The starting design is a 76-residue minibinder that lays two β-strands and a helix against GlxC, a protein from Rhizobium meliloti, on a surface made mostly of loops.

Target sequence: MPVIDLATTPLREFNRSLHNIQQGSNDLSYEVANPRGSHAVAVGIDGPVVVDVNGSVGYYCAGMNDGGTVTVHGSAGPGVAENMMSGKVVIEGDASQYAGATGRGGLLVIKGNAASRCGISMKGIDIVVHGNIGHMSAFMGQSGHLVVLGDAGDALGDSLYEAKLFVRGTVKSLGADCIEKEMRPEHLQKLAELLEKADVKDVRPEEFKRYGSARKLYNFNIDNADAY

Starting binder: DYFSYSFTDDETTINLENDDGLYTLTSETVPNGDDDDDSKVIITLEDPDGNVEKWVYKDDDDEYLSQFIDIIREYF

This is the structural model for those sequences.
Amino acid sequence: MPVIDLATTPLREFNRSLHNIQQGSNDLSYEVANPRGSHAVAVGIDGPVVVDVNGSVGYYCAGMNDGGTVTVHGSAGPGVAENMMSGKVVIEGDASQYAGATGRGGLLVIKGNAASRCGISMKGIDIVVHGNIGHMSAFMGQSGHLVVLGDAGDALGDSLYEAKLFVRGTVKSLGADCIEKEMRPEHLQKLAELLEKADVKDVRPEEFKRYGSARKLYNFNIDNADAY
Amino acid sequence: DYFSYSFTDDETTINLENDDGLYTLTSETVPNGDDDDDSKVIITLEDPDGNVEKWVYKDDDDEYLSQFIDIIREYF
Repeated sequence: MPVIDLATTPLREFNRSLHNIQQGSNDLSYEVANPRGSHAVAVGIDGPVVVDVNGSVGYYCAGMNDGGTVTVHGSAGPGVAENMMSGKVVIEGDASQYAGATGRGGLLVIKGNAASRCGISMKGIDIVVHGNIGHMSAFMGQSGHLVVLGDAGDALGDSLYEAKLFVRGTVKSLGADCIEKEMRPEHLQKLAELLEKADVKDVRPEEFKRYGSARKLYNFNIDNADAY
Repeated sequence: DYFSYSFTDDETTINLENDDGLYTLTSETVPNGDDDDDSKVIITLEDPDGNVEKWVYKDDDDEYLSQFIDIIREYF
């Protein structure tokens, strides 16, 4: 695995090597040394590359990820994995504000705490936080799953649409149009899958409560699919 | 090197200074008239000389995402 030292290699040159990945290049991998809070590390990945970042990063790490696997052996600043389309991002420490914002697919795992507005405007991303999340998380969540092993702050799921929220800990307050919902077998199945993908051990899906939209305007089911 | 990132409800703004100067990239979702289910996405790129390019898409059109990604890959 080649080692890229950001003390001597310009970040933009490293990022450029992550772009325009040829189809079938499944063995590309990088170890990144001395990130030292650098912003925009591993932005714009467009193929199945593996990036191991050995330290903490600043803003927008792994933004726009499409197919990459990024592991940060440290903490991440605001906007980690913003607008992710596919792939996997793992933060071994804490994330800051807006983790996974606007994500359309893929999996973001935060092994520490996330801050405010985790998963804001999510549109299909799956997010698993081993710790706590902050104020206004999942605000305007359209679709996807947010799984929190710890506690959630104020106004969870404000203006929520079809995104599904699972919290094992306490919720300080629910946002507008967000209510606790019945945990059905399909939810337990999906939650078990996400916990496994996020390497969560000794935690059962039944320990979580589900939260979702109070809005009846989005009443889609299999019996009515052809009507829409 | 200067880099900033901000996000509010429906707007992402990224500022990056590189060898060419400062670039500002914005992606925002705005209402399209009085119809609140008819939104559009505006992508704006300002280059170091102050030239501004804009792209406008429907909110449910994946094409804006491809444009945003292309800009990111070119400059970041």

On the binder's first strand, Phe3 and Tyr5 rest against target Tyr59 and Tyr60, while Phe7 reaches target Tyr98 and Ile120. The helix covers target Met64 and Met85, and its Arg73 forms a salt bridge with target Asp46. All structures and outcomes here are computed from predicted interfaces, not measured. Each mutant is made from, and compared with, the best design so far, called the incumbent.

Binder Leu65, on the helix, touches target Met85 and Arg104. With L65Y, would the binder hold the target more firmly? No, it is predicted to hold about as firmly as before, so the starting design stays. The tyrosine meets target Asn83 and hydrogen-bonds to Arg104 but gives up Met85, perhaps an even trade.

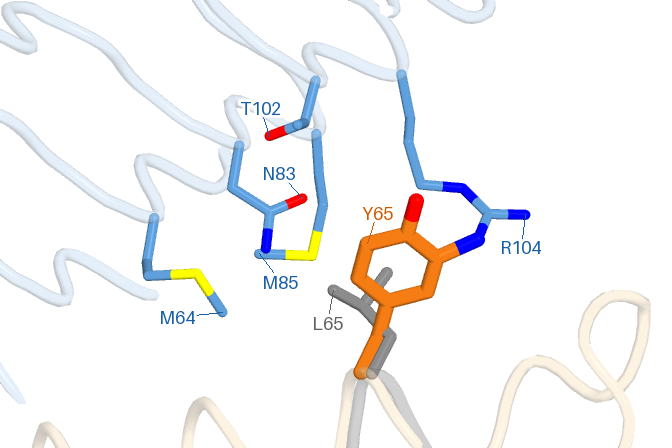
L65Y, with the old side chain in gray, the new one in orange and target residues, including Asn83, Met85 and Arg104, in blue. Only one of the repeated predictions is pictured each time, with dashes for its possible hydrogen bonds; only those that persist from model to model count as bonds in the text.

Binder Tyr5 lies against target Tyr59, Tyr60, Pro78, Gly79 and Glu82. Would the Y5L mutant bind more weakly or more strongly? Slightly more strongly, by prediction, and it becomes the incumbent. Leucine touches target Glu82 and Tyr98, while binder Leu16 gains target Tyr60 and binder Ile72 gains target Val43. The smaller side chain may let other parts of the binder settle closer.

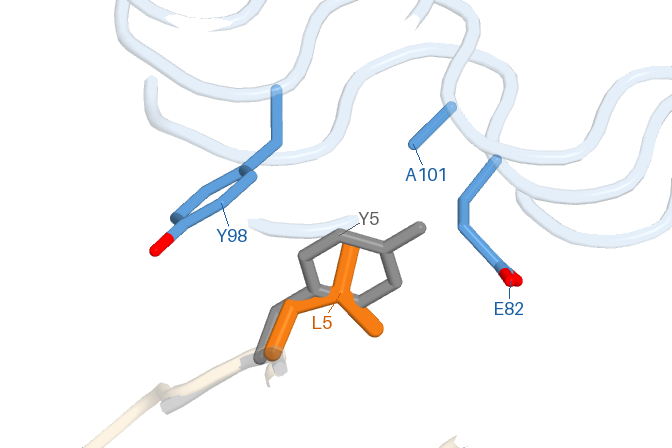
Y5L beside target Glu82, Tyr98 and Ala101, with the old binder overlaid on the new pose.

On the second strand, binder Glu17 and Asn18 only graze target Tyr59 and Arg12, respectively, and the helix's Tyr64 now has no consistent partner. Would E17A, N18T and Y64D together disrupt binding? Yes, predicted binding suffers, and the mutant is dropped. It cannot be placed reliably on the target, and the sparse original contacts do not reveal which substitution is responsible.

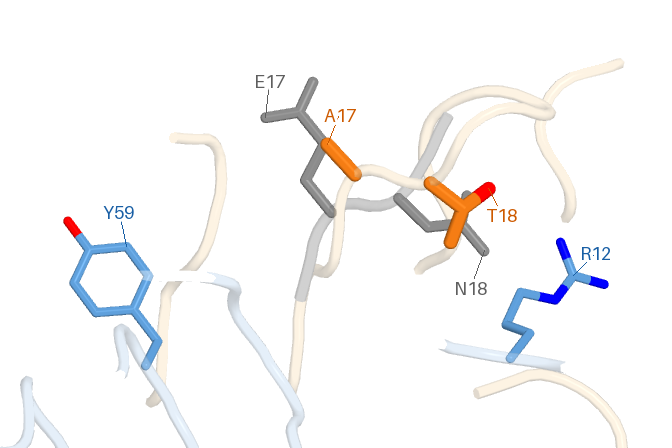
E17A and N18T, with target Arg12 and Tyr59.

Binder Thr24, on the third strand, makes no regular contact, whereas Leu65 touches target Arg104 and Arg73 touches target His19 and Asp46. If T24I, L65Y and R73Q were made, would you expect a stronger or weaker binder? Far weaker, in the prediction, so the incumbent stands. No dependable binding arrangement emerges. Since L65Y was harmless earlier, suspicion leans toward the other two.

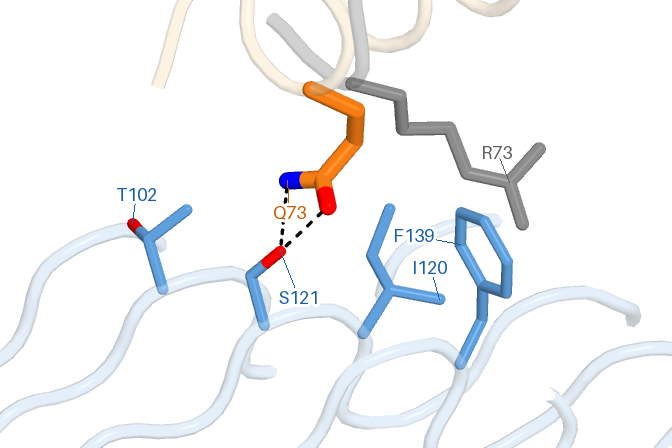
R73Q in the triple mutant, with target Thr102, Ile120, Ser121 and Phe139 and the old binder overlaid on the new pose.

With R73Q alone, replacing the arginine that meets target His19 and Asp46, would the binder hold on more firmly? No, less firmly in the model, and arginine stays. The binder's placement is again uncertain. Glutamine is shorter and uncharged, so it probably serves less well beside an acidic target residue.

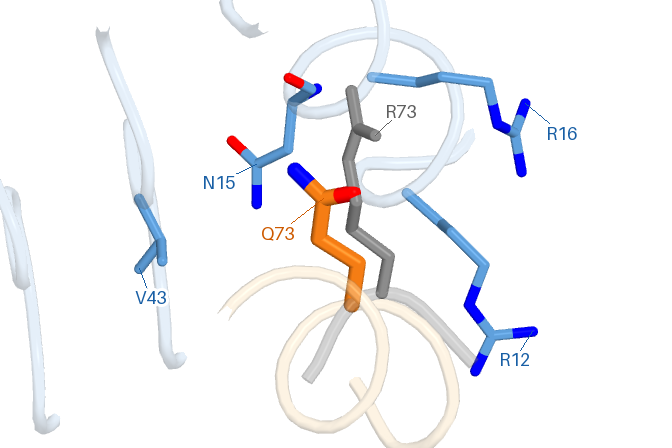
R73Q with target Arg12, Asn15, Arg16 and Val43, the old binder overlaid on the new pose.

Binder Phe7 sits among target Tyr98, Ala101, Thr102 and Ile120. Would the F7Q mutant bind more weakly or more strongly? Probably neither: the two are predicted to be roughly equal, and the incumbent remains. Glutamine touches target Ser121 instead. Binder Phe3 picks up target Tyr98 and binder Asp9 hydrogen-bonds to target Tyr161, which may offset the missing ring.

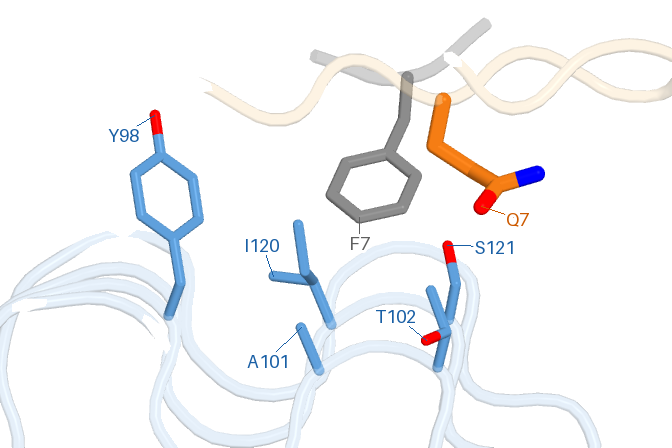
F7Q with target Tyr98, Ala101, Thr102, Ile120 and Ser121.

On the helix, binder Ile69 leans on target Met64 and Met85. Would I69R disrupt binding? No, computed binding looks undisturbed, though the substitution is not kept. Arginine retains target Met64, reaches Gly44 and Asp46, and forms a salt bridge with Asp66. That pairing may only just repay the cost of drawing charged groups out of water.

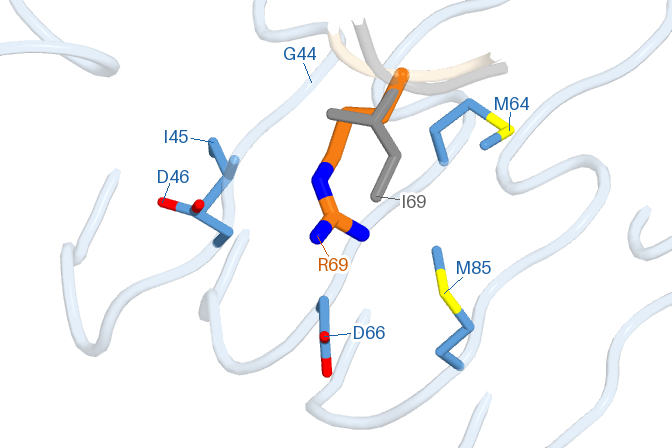
I69R with target Gly44, Asp46, Met64, Asp66 and Met85.

Binder Phe7 still occupies the patch between target Tyr98 and Ile120, binder Lys40 on the fourth strand has no stable partner, and binder Phe68 on the helix touches target Met64. Would F7L, K40L and F68M together make a stronger or weaker binder? Much stronger, by prediction, and all three enter the incumbent. Leu7 lies against target Ile120 and Ser121, Met68 keeps target Met64, and Leu40 remains unengaged. Binder Phe3 gains target Tyr98, and binder Ile69 gains target Gly44. Swapping rigid rings for more adaptable nonpolar side chains may improve the fit, but no single substitution can take the credit.

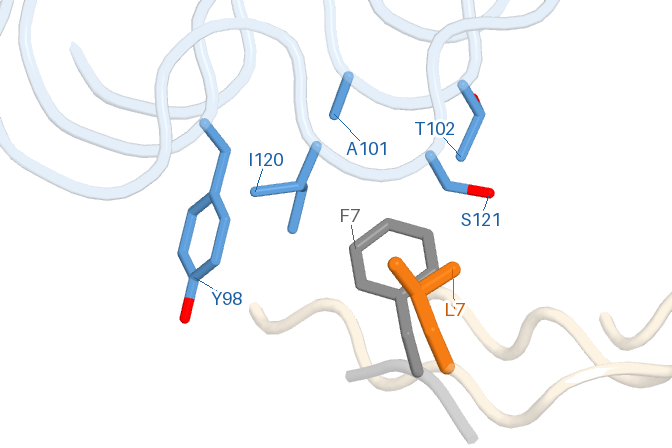
F7L with target Tyr98, Ala101, Thr102, Ile120 and Ser121.

Binder Arg73 now rests against target His19 and hydrogen-bonds to the backbone of target Gly44. Would R73F give a firmer hold? No, the predicted hold is far weaker, and the mutant is discarded. It finds no convincing position on the target. Phenylalanine supplies bulk but neither a charge nor a hydrogen-bond donor, which likely matters here.

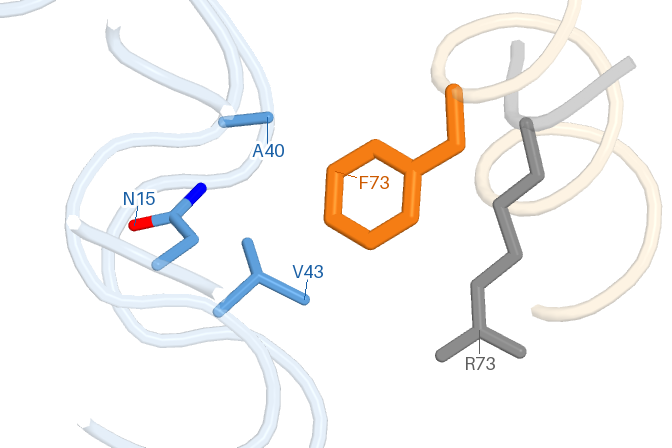
R73F with target Asn15, Ala40 and Val43, the old binder overlaid on the new pose.

Binder Met68 presses against target Met64. Would the M68Q mutant bind more weakly or more strongly? More weakly, most likely, though the prediction leaves some doubt, and methionine stays. Glutamine only brushes target Met64 and Asn83. Nearby, binder Tyr64 loses a hydrogen bond to target Arg104, and binder Leu65 loses target Met85. A polar amide seems less able to seat the helix on this nonpolar patch.

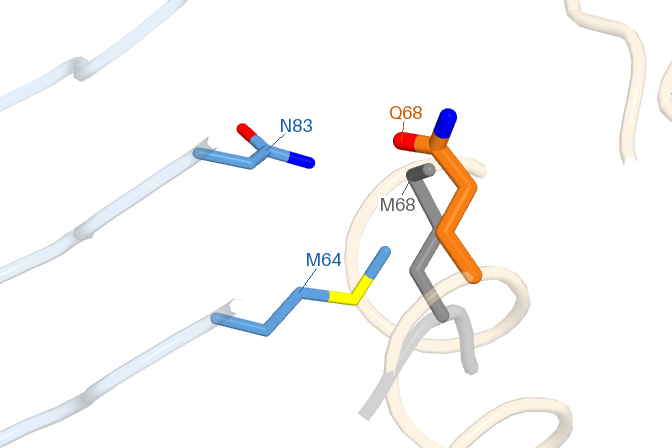
M68Q with target Met64 and Asn83.

Binder Leu16, on the second strand, nestles against target Tyr59 and Tyr60. Would L16A disrupt binding? Yes, modelled binding is severely disrupted, so leucine is retained. The mutant has no reliable placement. Alanine is probably too short to cover the two rings, suggesting that this hydrophobic contact anchors the strand.

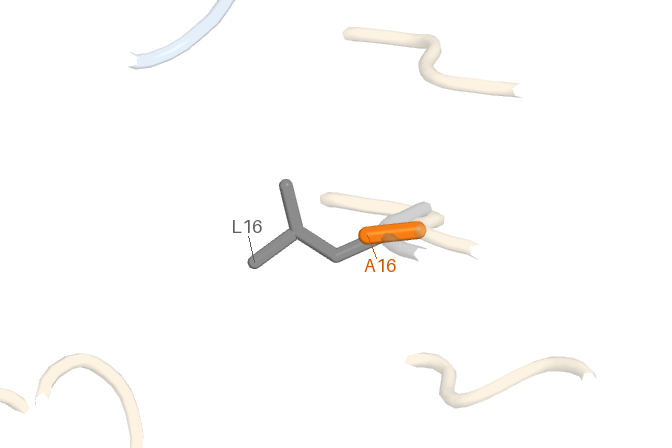
L16A, with the old binder overlaid on the new pose.

Binder Arg73 still contacts target His19 and Gly44. If R73A were made, would you expect a stronger or weaker binder? Far weaker, as computed, and the incumbent is unchanged. No trustworthy complex results. With glutamine, phenylalanine and alanine all falling short, the site appears to need arginine's combination of reach, charge and hydrogen bonding.

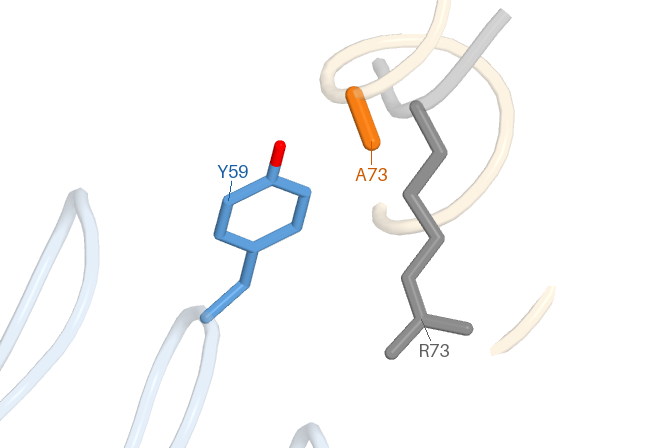
R73A with target Tyr59, the old binder overlaid on the new pose.

Binder Leu65 touches target Met85 and Arg104 in the present incumbent. With L65Y in this setting, would the binder hold on more firmly? Yes, more firmly by prediction, and this mutant becomes the incumbent. Tyrosine keeps both partners, adds target Met64 and hydrogen-bonds to the backbone of target Asn83. Binder Leu7 also gains target Met140. The same substitution was neutral in the starting design, so the intervening changes, perhaps neighbouring binder Met68, may let the ring sit better.

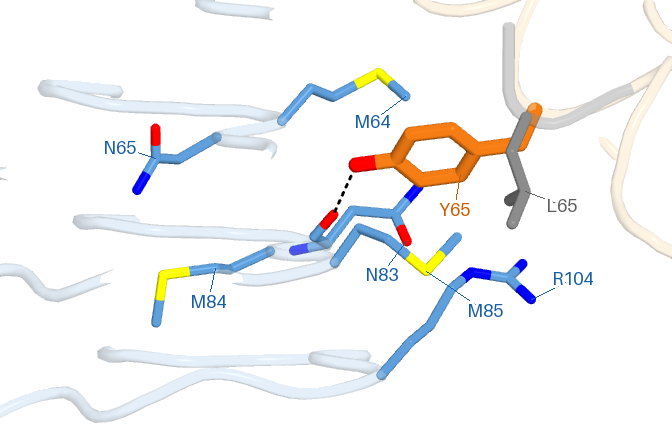
L65Y with target Met64, Asn83, Met85 and Arg104.

Binder Leu7 now lies among target Ile120, Ser121, Phe139 and Met140. Would the L7S mutant bind more weakly or more strongly? Much more weakly, the model suggests, and it is set aside. Its position on the target is unresolved. Serine is probably too small to fill this largely nonpolar patch. Polarity alone is a poorer explanation, since glutamine was tolerated here in an earlier incumbent.

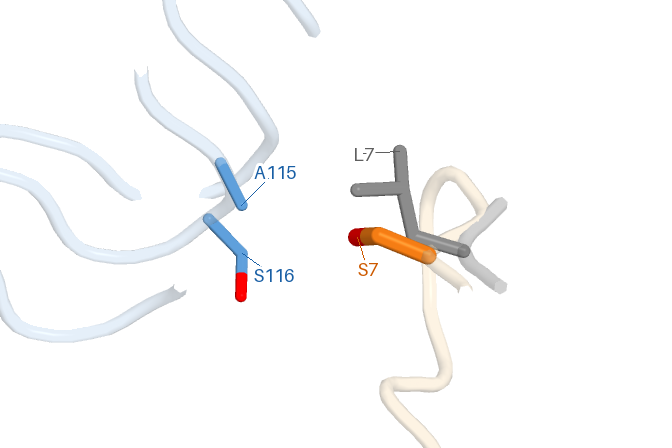
L7S with target Ala115 and Ser116, the old binder overlaid on the new pose.

On the helix, binder Tyr65 engages target Met64, Asn83, Met85 and Arg104, binder Ile69 touches target Met64, and binder Asp70 has no lasting contact. Would Y65L, I69R and D70R together disrupt binding? Yes, predicted binding falls sharply, and none is kept. Arg69 forms salt bridges with target Asp46 and Asp66, but Leu65 lacks the backbone hydrogen bond and the contact with target Met64, while Arg70 finds no partner. The binder shifts, and its Tyr2 and Phe3 lose target Tyr59. Undoing the tyrosine probably contributes, although the three effects cannot be separated.

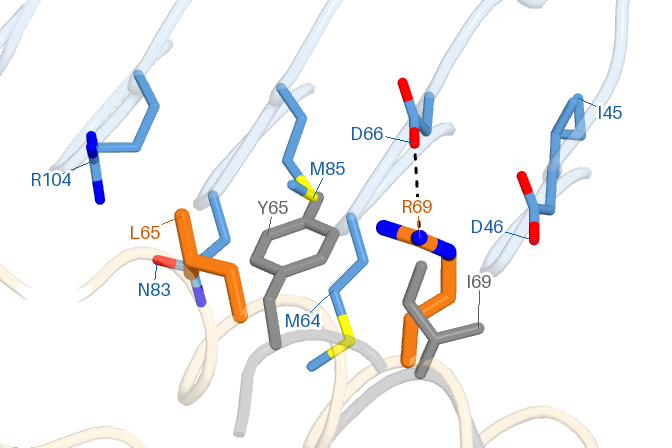
Y65L and I69R with target Asp46, Met64, Asp66, Asn83, Met85 and Arg104.

The best design overall carries Y5L, F7L, K40L, L65Y and F68M. It is predicted to bind far better than the starting design, with moderate confidence in the modelled interface.

Final binder: DYFSLSLTDDETTINLENDDGLYTLTSETVPNGDDDDDSLVIITLEDPDGNVEKWVYKDDDDEYYSQMIDIIREYF

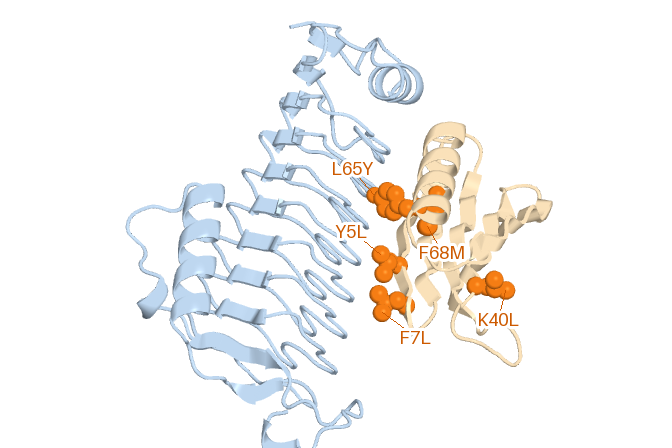
The final complex, with the target in pale blue, the binder in pale orange and side chains that differ from the start as orange spheres.

Against this target, the predictions favor nonpolar side chains of adequate reach on the binder's strands: Leu16, alongside Phe3, on target Tyr59 and Tyr60, and Leu7 on target Ile120, Phe139 and Met140. At binder position 5, leucine is slightly preferred to tyrosine. On the helix, they favor a tyrosine at 65 that can reach the backbone of target Asn83, probably a nonpolar residue such as methionine at 68 against target Met64, and arginine at 73 beside target His19 and Gly44. They argue against shrinking binder position 7 or 16 to a very small side chain, replacing Arg73, or counting on extra salt bridges from position 69 to improve the interface.